# Fitting a minibinder to a GCN5-related N-acetyltransferase

The surface this binder covers, on a GCN5-related N-acetyltransferase from Actinomycetes, is mostly helical. It offers neighboring tyrosines, a glutamine and several nonpolar side chains, interspersed with acidic ones.

The target sequence is: MTAPCAKCLTDAMRIDLSVDGHPVVVRDLEPADEQAVLAVFAASDDWFVAATGQPSAPGDVQSAYYSLPEGHEFDDKVLLVIEADREIVGFVDALRRYPHSASVGIGTFLIRPEFRRLGIGRTVAQALSAAAAEQDFVQVSAHVVEGWAPGRKFLATLGATFSKPAVPGGIGNRNVGPDEGSKKVIPATFMIG

The 63-residue minibinder starts as: MTLLEFIFKLRKKYRGKVRIEYERKGDIPYAIYTSKKSGKVVIIIEFPFDDPNDYTVKEYPLD

Here is the predicted structure of the unmutated complex.
């Protein structure tokens, strides 16, 4: 059995899955994916407006790539694309060792609207959680913009425990948009491993 | 080359020995701090948020 590529920036991550008979692949973002990822972002402009006050912008891929809280290094950042039937349909922004060393933080998890009700998100989230557990992580930390019902519902299906709304402080969309009005997020955690 | 291509090229060149620092100056400029094992190089990249491929790069050794 081949162990998943745990940590090396030079080793490509690839997880092959099947959802209702359709091939789904989760893999590391590559520079050639930029336009397809921007299309995923544009298809999710309702989320971007809810989270940042503005629709997605051309620099959002770069901003997600370099969104690092104090004390983190580039090697902690994990950007992935989700392919369904060989088309890029989703994007994941994750940070290892956030908010603490045994946790993986999820900043952004997006799937194009036409692919959302097919179980892809749950299957990918479960596969990524299993990969994280193999790397000795025990918790996933995420958040959802207050009032964003699709995100809350999704995290609930994963078994998340929700906390009181808070001002965002560590990961996610703080790198986008000039209007940083006090949009609150609902922190969510679930145990893995 | 695009900014994203340039960033991946830096990652490959330094094999993950890159420390990245975010700086905010007006809109969304940021700096990339690059460190080699035997020495340090500071690379600062500034880009407009609405046109990231219109970026500038400064590179100088860190004493």
């Amino acid at each position: 059995m081949t162990a998943p590529c745990a940590k090396c920036l030079t080793d490509a991550m690839r997880i092959d899955l099947s959802v209702d008979g359709h091939p789904v692949v989760v893999r590391d973002l590559e520079p050639a994916d930029e336009q397809a990822v921007l299309a995923v972002f544009a298809a999710s402009d309702d989320w971007f407006v809810a989270a940042t006050g503005q629709p997605s912008a051309p620099g959002d891929v770069q901003s997600a790539y370099y969104s690092l809280p104090e004390g983190h290094e580039f090697d902690d950042k994990v950007l992935l694309v989700i392919e369904a039937d060989r088309e890029i349909v989703g994007f994941v922004d994750a940070l290892r060792r956030y908010p603490h060393s045994a946790s993986v933080g999820i900043g952004t998890f997006l799937i194009r609207p036409e692919f959302r009700r097919l179980g892809i998100g749950r299957t990918v989230a479960q596969a990524l959680s299993a990969a994280a557990a193999e790397q000795d992580f025990v918790q996933v930390s995420a958040h959802v913009v207050e009032g964003w019902a699709p995100g809350r519902k999704f995290l609930a299906t994963l078994g998340a425990t929700f906390s009181k709304p808070a001002v965002p402080g560590g990961i996610g969309n703080r790198n986008v948009g000039p209007d940083e009005g006090s949009k609150k997020v609902i922190p969510a955690t679930f145990m893995i491993g | 080359m695009t900014l994203l291509e340039f960033i991946f090229k830096l990652r490959k060149k330094y094999r993950g020995k890159v420390r990245i620092e975010y700086e905010r100056k007006g809109d969304i400029p940021y700096a990339i701090y690059t460190s080699k094992k035997s020495g340090k190089v500071v690379i600062i990249i500034e880009f407009p948020f609405d046109d990231p491929n219109d970026y500038t790069v400064k590179e100088y050794p860190l004493d």

The binder's first helix lies against target P31, Q62, Y65 and Y66. Its strands also reach Y66, and a loop covers target A57 through D60. All structures and outcomes here are computed, and none comes from a measured affinity. Each variant is built on the best design so far, the incumbent, and every replacement is in the binder.

## The first helix and its neighbors

Does I7E+R11N strengthen predicted binding? Yes, greatly, and this variant becomes the incumbent. Binder I7 rests against target Q62, Y65 and Y66. Glutamate keeps that packing and adds hydrogen bonds to Q62 and Y66, plus one involving backbone to Y65. Binder N11 gives up the arginine's hydrogen bond to Y65 but stays against target F74.

The pose also shifts. Binder R15 and K36 form salt bridges with target D75 and E73 respectively, binder Y33 hydrogen-bonds to Y66, and binder F49 loses a backbone hydrogen bond with target G59. Glutamate plausibly satisfies polar groups that isoleucine can only cover, though the gain belongs to both replacements together.

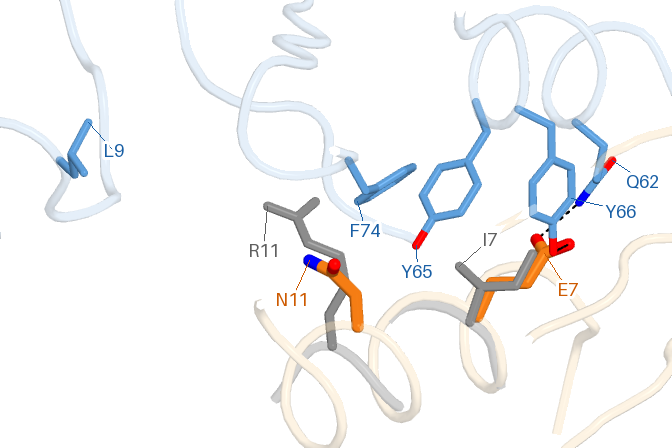
I7E+R11N beside target Q62, Y65, Y66 and F74, with old side chains in gray, new ones in orange and target residues in blue. The close-ups each come from a single predicted structure, whose polar contacts are dashed; the description keeps to bonds found in a majority of the models.

Does F8Y+K9E help or hurt predicted binding? It hurts badly. Binder F8 nestles against target L29, E30, P31 and Y65, while binder K9 has no lasting contact. The variant cannot be placed with confidence, so its contacts are unknown. The added hydroxyl may fit poorly, or the new negative charge may be unwelcome near an acidic surface.

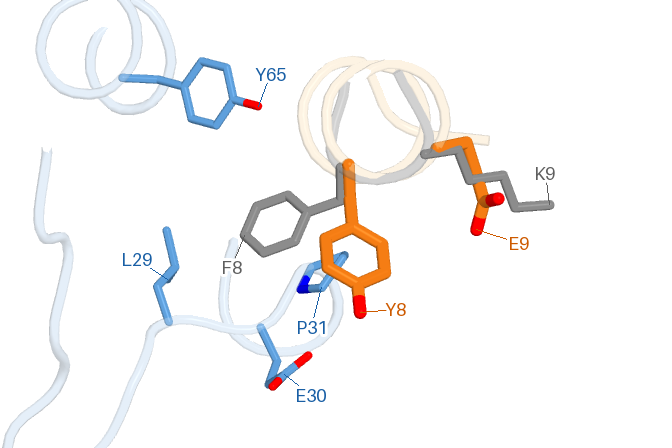
F8Y+K9E laid onto the incumbent's pose, with target L29, E30, P31 and Y65.

Where does R15K+I45L land relative to the incumbent? Far below it in the prediction. Binder R15 forms salt bridges with target D11 and D75, and binder I45 only grazes target Y66. Both replacements look conservative, yet no reliable pose emerges. Lysine may fail to span the acids as arginine's broad tip does, or leucine may disturb its strand.

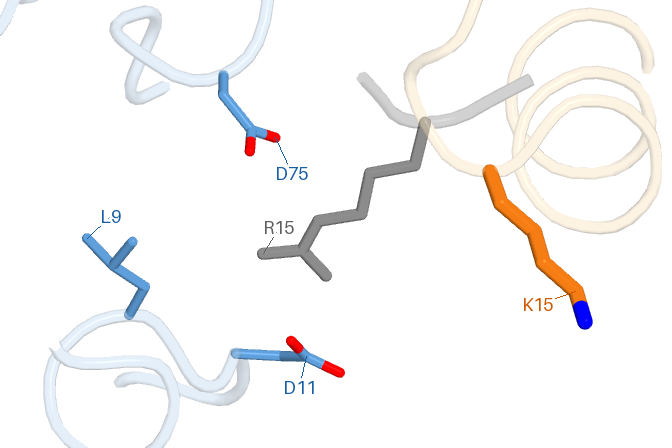
R15K overlaid on the incumbent's pose, with target L9, D11 and D75.

Is F8S+N11T an improvement? No, it is predicted to be a large step backward, and its placement is uncertain. Serine removes the ring that covers target P31 and Y65, probably leaving a gap. Threonine puts a beta-branched residue, generally less comfortable in a helix, where binder N11 meets target F74.

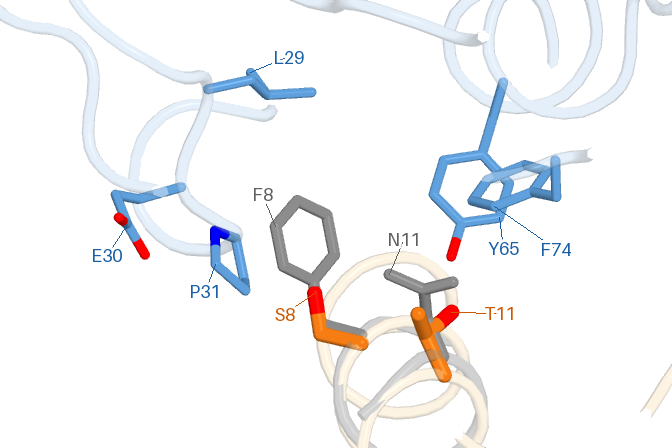
F8S+N11T superimposed on the incumbent's pose, near target P31, Y65 and F74.

## Around target Q62 and Y66

Does Y22N+Y33W strengthen binding? No, modelled binding gets much weaker. Both binder tyrosines lean on target Y66, and Y33 also hydrogen-bonds to it. With no trustworthy pose for the variant, we can only infer that asparagine is too short to replace a ring, or that the bulkier tryptophan cannot reproduce the hydroxyl's geometry.

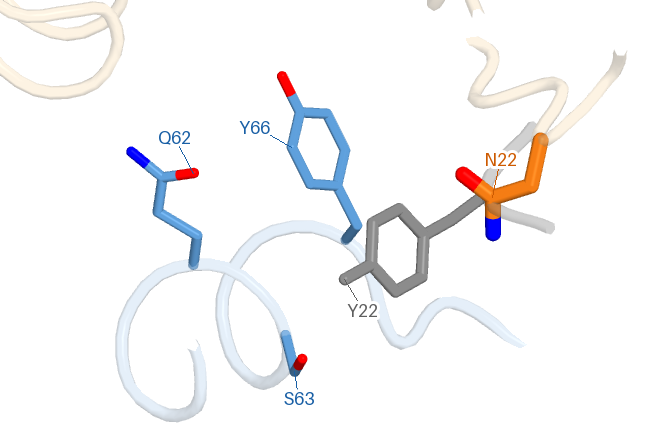
Y22N with target Q62, S63 and Y66.

Does A31L+K36R help or hurt? Neither: predicted binding is about the same, so the incumbent stays. Binder position 31 still touches target Y66, and arginine preserves lysine's salt bridge with target E73. Elsewhere, binder N11 and Y22 gain hydrogen bonds to target Y66 and S63 respectively, and binder L4 reaches target Y65. Meanwhile binder E7 loses its hold on Y65, and the bridge from binder R15 to target D75 breaks. These changes may simply cancel.

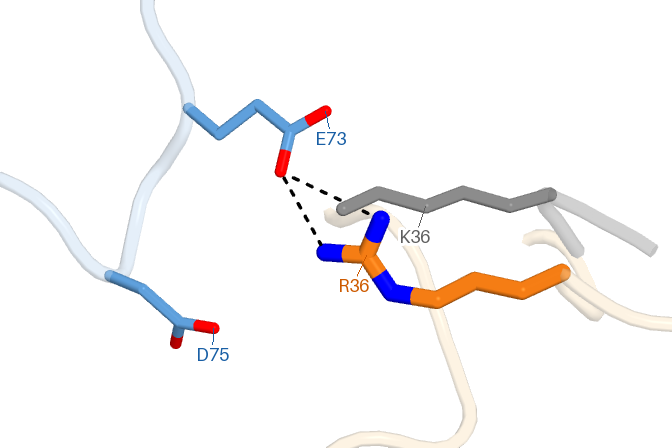
K36R with target E73 and D75.

Where does E7I+F47Q land? Its predicted binding falls far below the incumbent's. The restored isoleucine sits against target Q62, Y65 and Y66 without glutamate's hydrogen bonds, while binder position 47 trades packing against Q62 for a hydrogen bond to Y66. In the shifted pose, binder G16 and K17 engage target D75, but binder R15 loses its bridge there, and binder Y33 and D50 lose hydrogen bonds to target Y66 and G59. This supports a role for E7, although F47Q may share the blame.

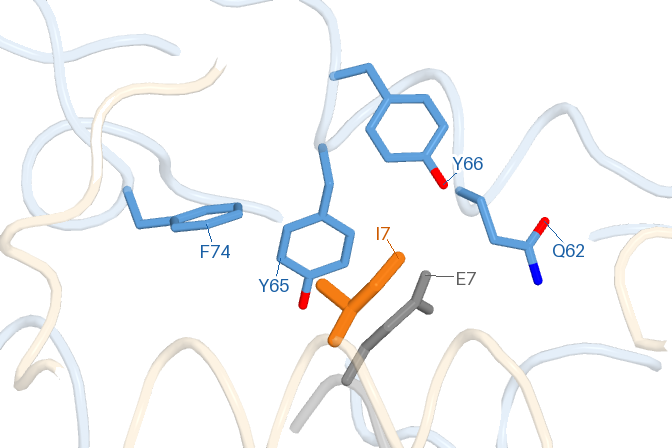
E7I among target Q62, Y65, Y66 and F74.

## The start of the helix

Is L3A+F47L an improvement? No, the prediction is a major setback. Binder L3 and F47 both contact target Q62, and the variant has no dependable placement. Shrinking both side chains at once may leave too little cover around that glutamine.

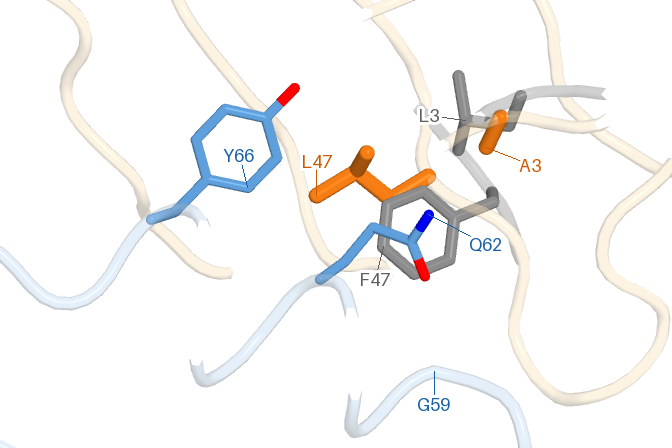
L3A+F47L laid onto the incumbent's pose, with target G59, Q62 and Y66.

Does L4F+N11I strengthen binding? No, binding is expected to weaken sharply. Binder L4 fits among target P31, E34 and V61, and binder N11 touches target F74. The new contacts are unresolved, but phenylalanine may crowd the leucine's niche, and isoleucine swaps a small polar amide for a branched hydrocarbon.

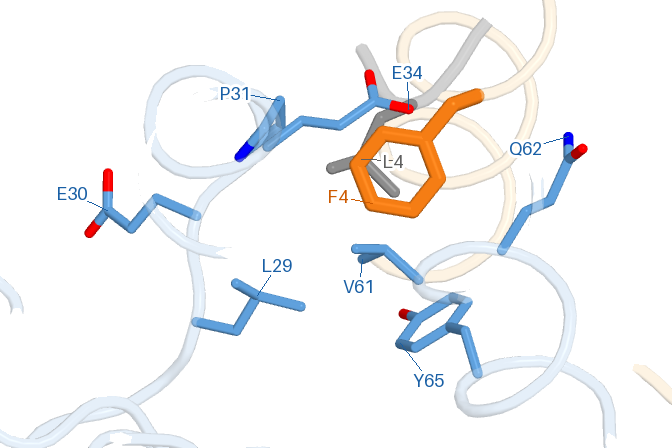
L4F with target P31, E34, V61 and Y65.

Does L4A+A31L help or hurt? It hurts predicted binding severely and leaves the pose in doubt. Alanine probably cannot fill the space by target P31, E34 and V61. Since A31L, next to target Y66, is tolerated alongside K36R, losing binder L4 is the likelier cause.

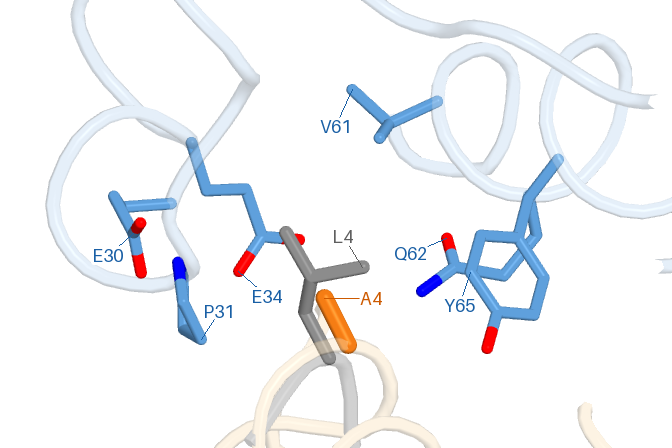
L4A overlaid on the incumbent's pose, near target P31, E34 and V61.

Where does L3M+L4P land? Far below the incumbent in computed binding, with no convincing pose. Methionine changes the side chain beside target Q62, while proline removes the leucine that reaches target P31, E34 and V61 and constrains the backbone. Larger, smaller and cyclic residues at binder position 4 all fare poorly, suggesting a preference for leucine's shape, though each comes with a second replacement.

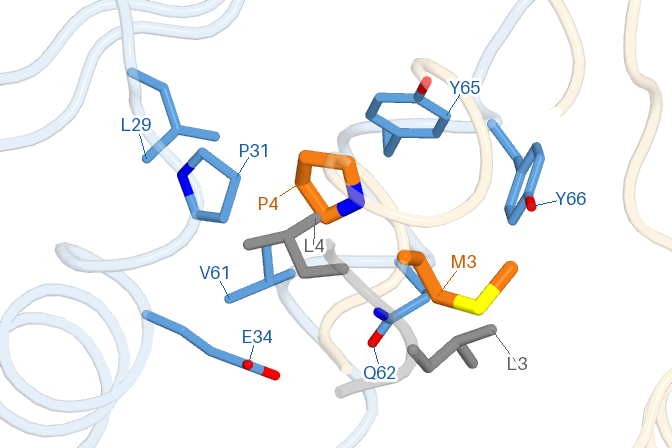
L3M+L4P superimposed on the incumbent's pose, with target P31, E34, V61 and Q62.

## The loops, the helix face and the first strand

Is K36R+F47V an improvement? Yes, predicted binding is stronger, and both replacements pass into the new incumbent. Binder R36 keeps the salt bridge with target E73 and now packs against it too. Valine retains phenylalanine's contact with target Q62. Binder L4, Y22 and R24 gain packing against target Y65, Q62 and V176 respectively, while binder D50 loses its backbone hydrogen bond with target G59.

The smaller valine may let the binder settle more snugly. K36R brings no net gain when paired with A31L, which hints at a contribution from F47V, but neither replacement is tested alone.

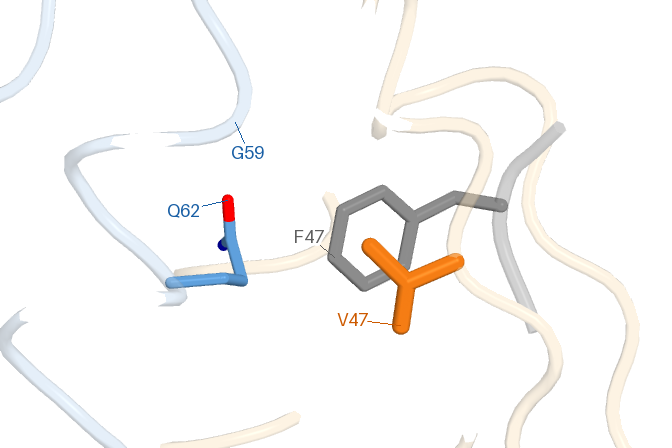
F47V with target G59 and Q62.

Does F8Y+N11Y strengthen binding? No, it is predicted to be far weaker. Binder F8 still covers target L29, E30, P31 and Y65, and binder N11 meets target F74, but the variant's arrangement is unclear. Tyrosine at position 8 again accompanies a large loss, consistent with an unwelcome hydroxyl. A bulky ring at position 11 could also crowd the interface.

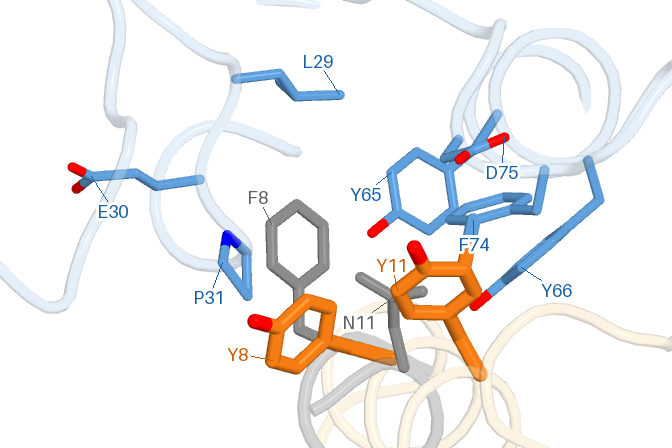
F8Y+N11Y with target P31, Y65, Y66 and F74.

Does E23T+R24L help or hurt? It hurts predicted binding a great deal. Binder E23 merely brushes target V176, whereas binder R24 hydrogen-bonds to that residue's backbone, lies along it and target P178, and forms a salt bridge with target E180. No pose is secure for the variant, but leucine cannot supply those polar interactions, making R24L the stronger suspect.

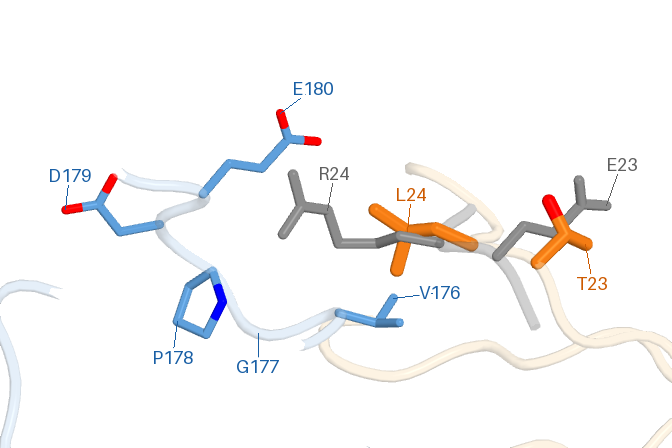
E23T+R24L laid onto the incumbent's pose, with target V176, P178 and E180.

Where does R15P+R24E land? Far below the incumbent in the prediction, with no clear way to sit on the target. The replacements remove the arginines that pair with target D75 and E180. Glutamate may also repel E180, and proline may distort the binder's loop.

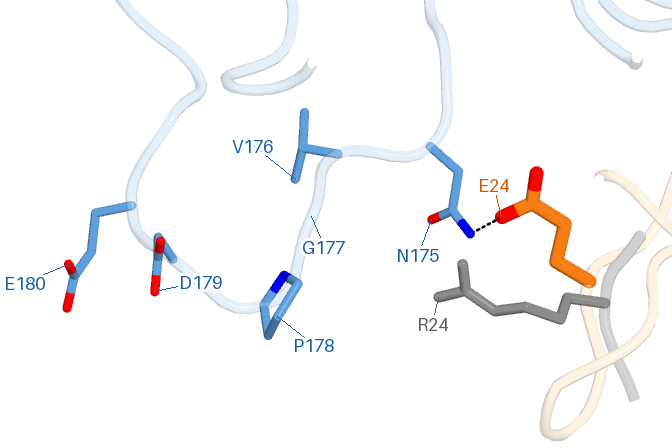
R24E beside target V176, P178, D179 and E180.

## The whole interface

The best design is I7E+R11N+K36R+F47V, with a confidently modelled interface and far better predicted binding than the start.

Its sequence is: MTLLEFEFKLNKKYRGKVRIEYERKGDIPYAIYTSRKSGKVVIIIEVPFDDPNDYTVKEYPLD

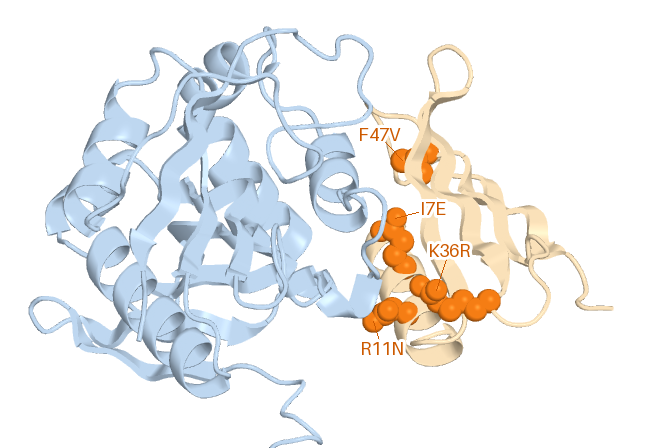
The final complex, with the target in pale blue, the binder in pale orange and side chains that differ from the start as orange spheres.

The predictions favor a binder that combines packing with hydrogen bonds around target Q62, Y65 and Y66. On the binder, that means glutamate at position 7, tyrosines at 22 and 33, leucine at 3 and a compact valine at 47. Around target P31 they favor the nonpolar shapes of binder L4 and F8, and beside target F74 the modest amide of binder N11. Positive side chains complete the interface, with binder R15, R24 and R36 facing target D75, E180 and E73 respectively.

The predictions argue against resizing binder L4, making F8 polar, exchanging the tyrosines, or giving up E7, N11, R15 or R24. Because every variant carries paired replacements, these preferences are firmer for the combinations than for any single position.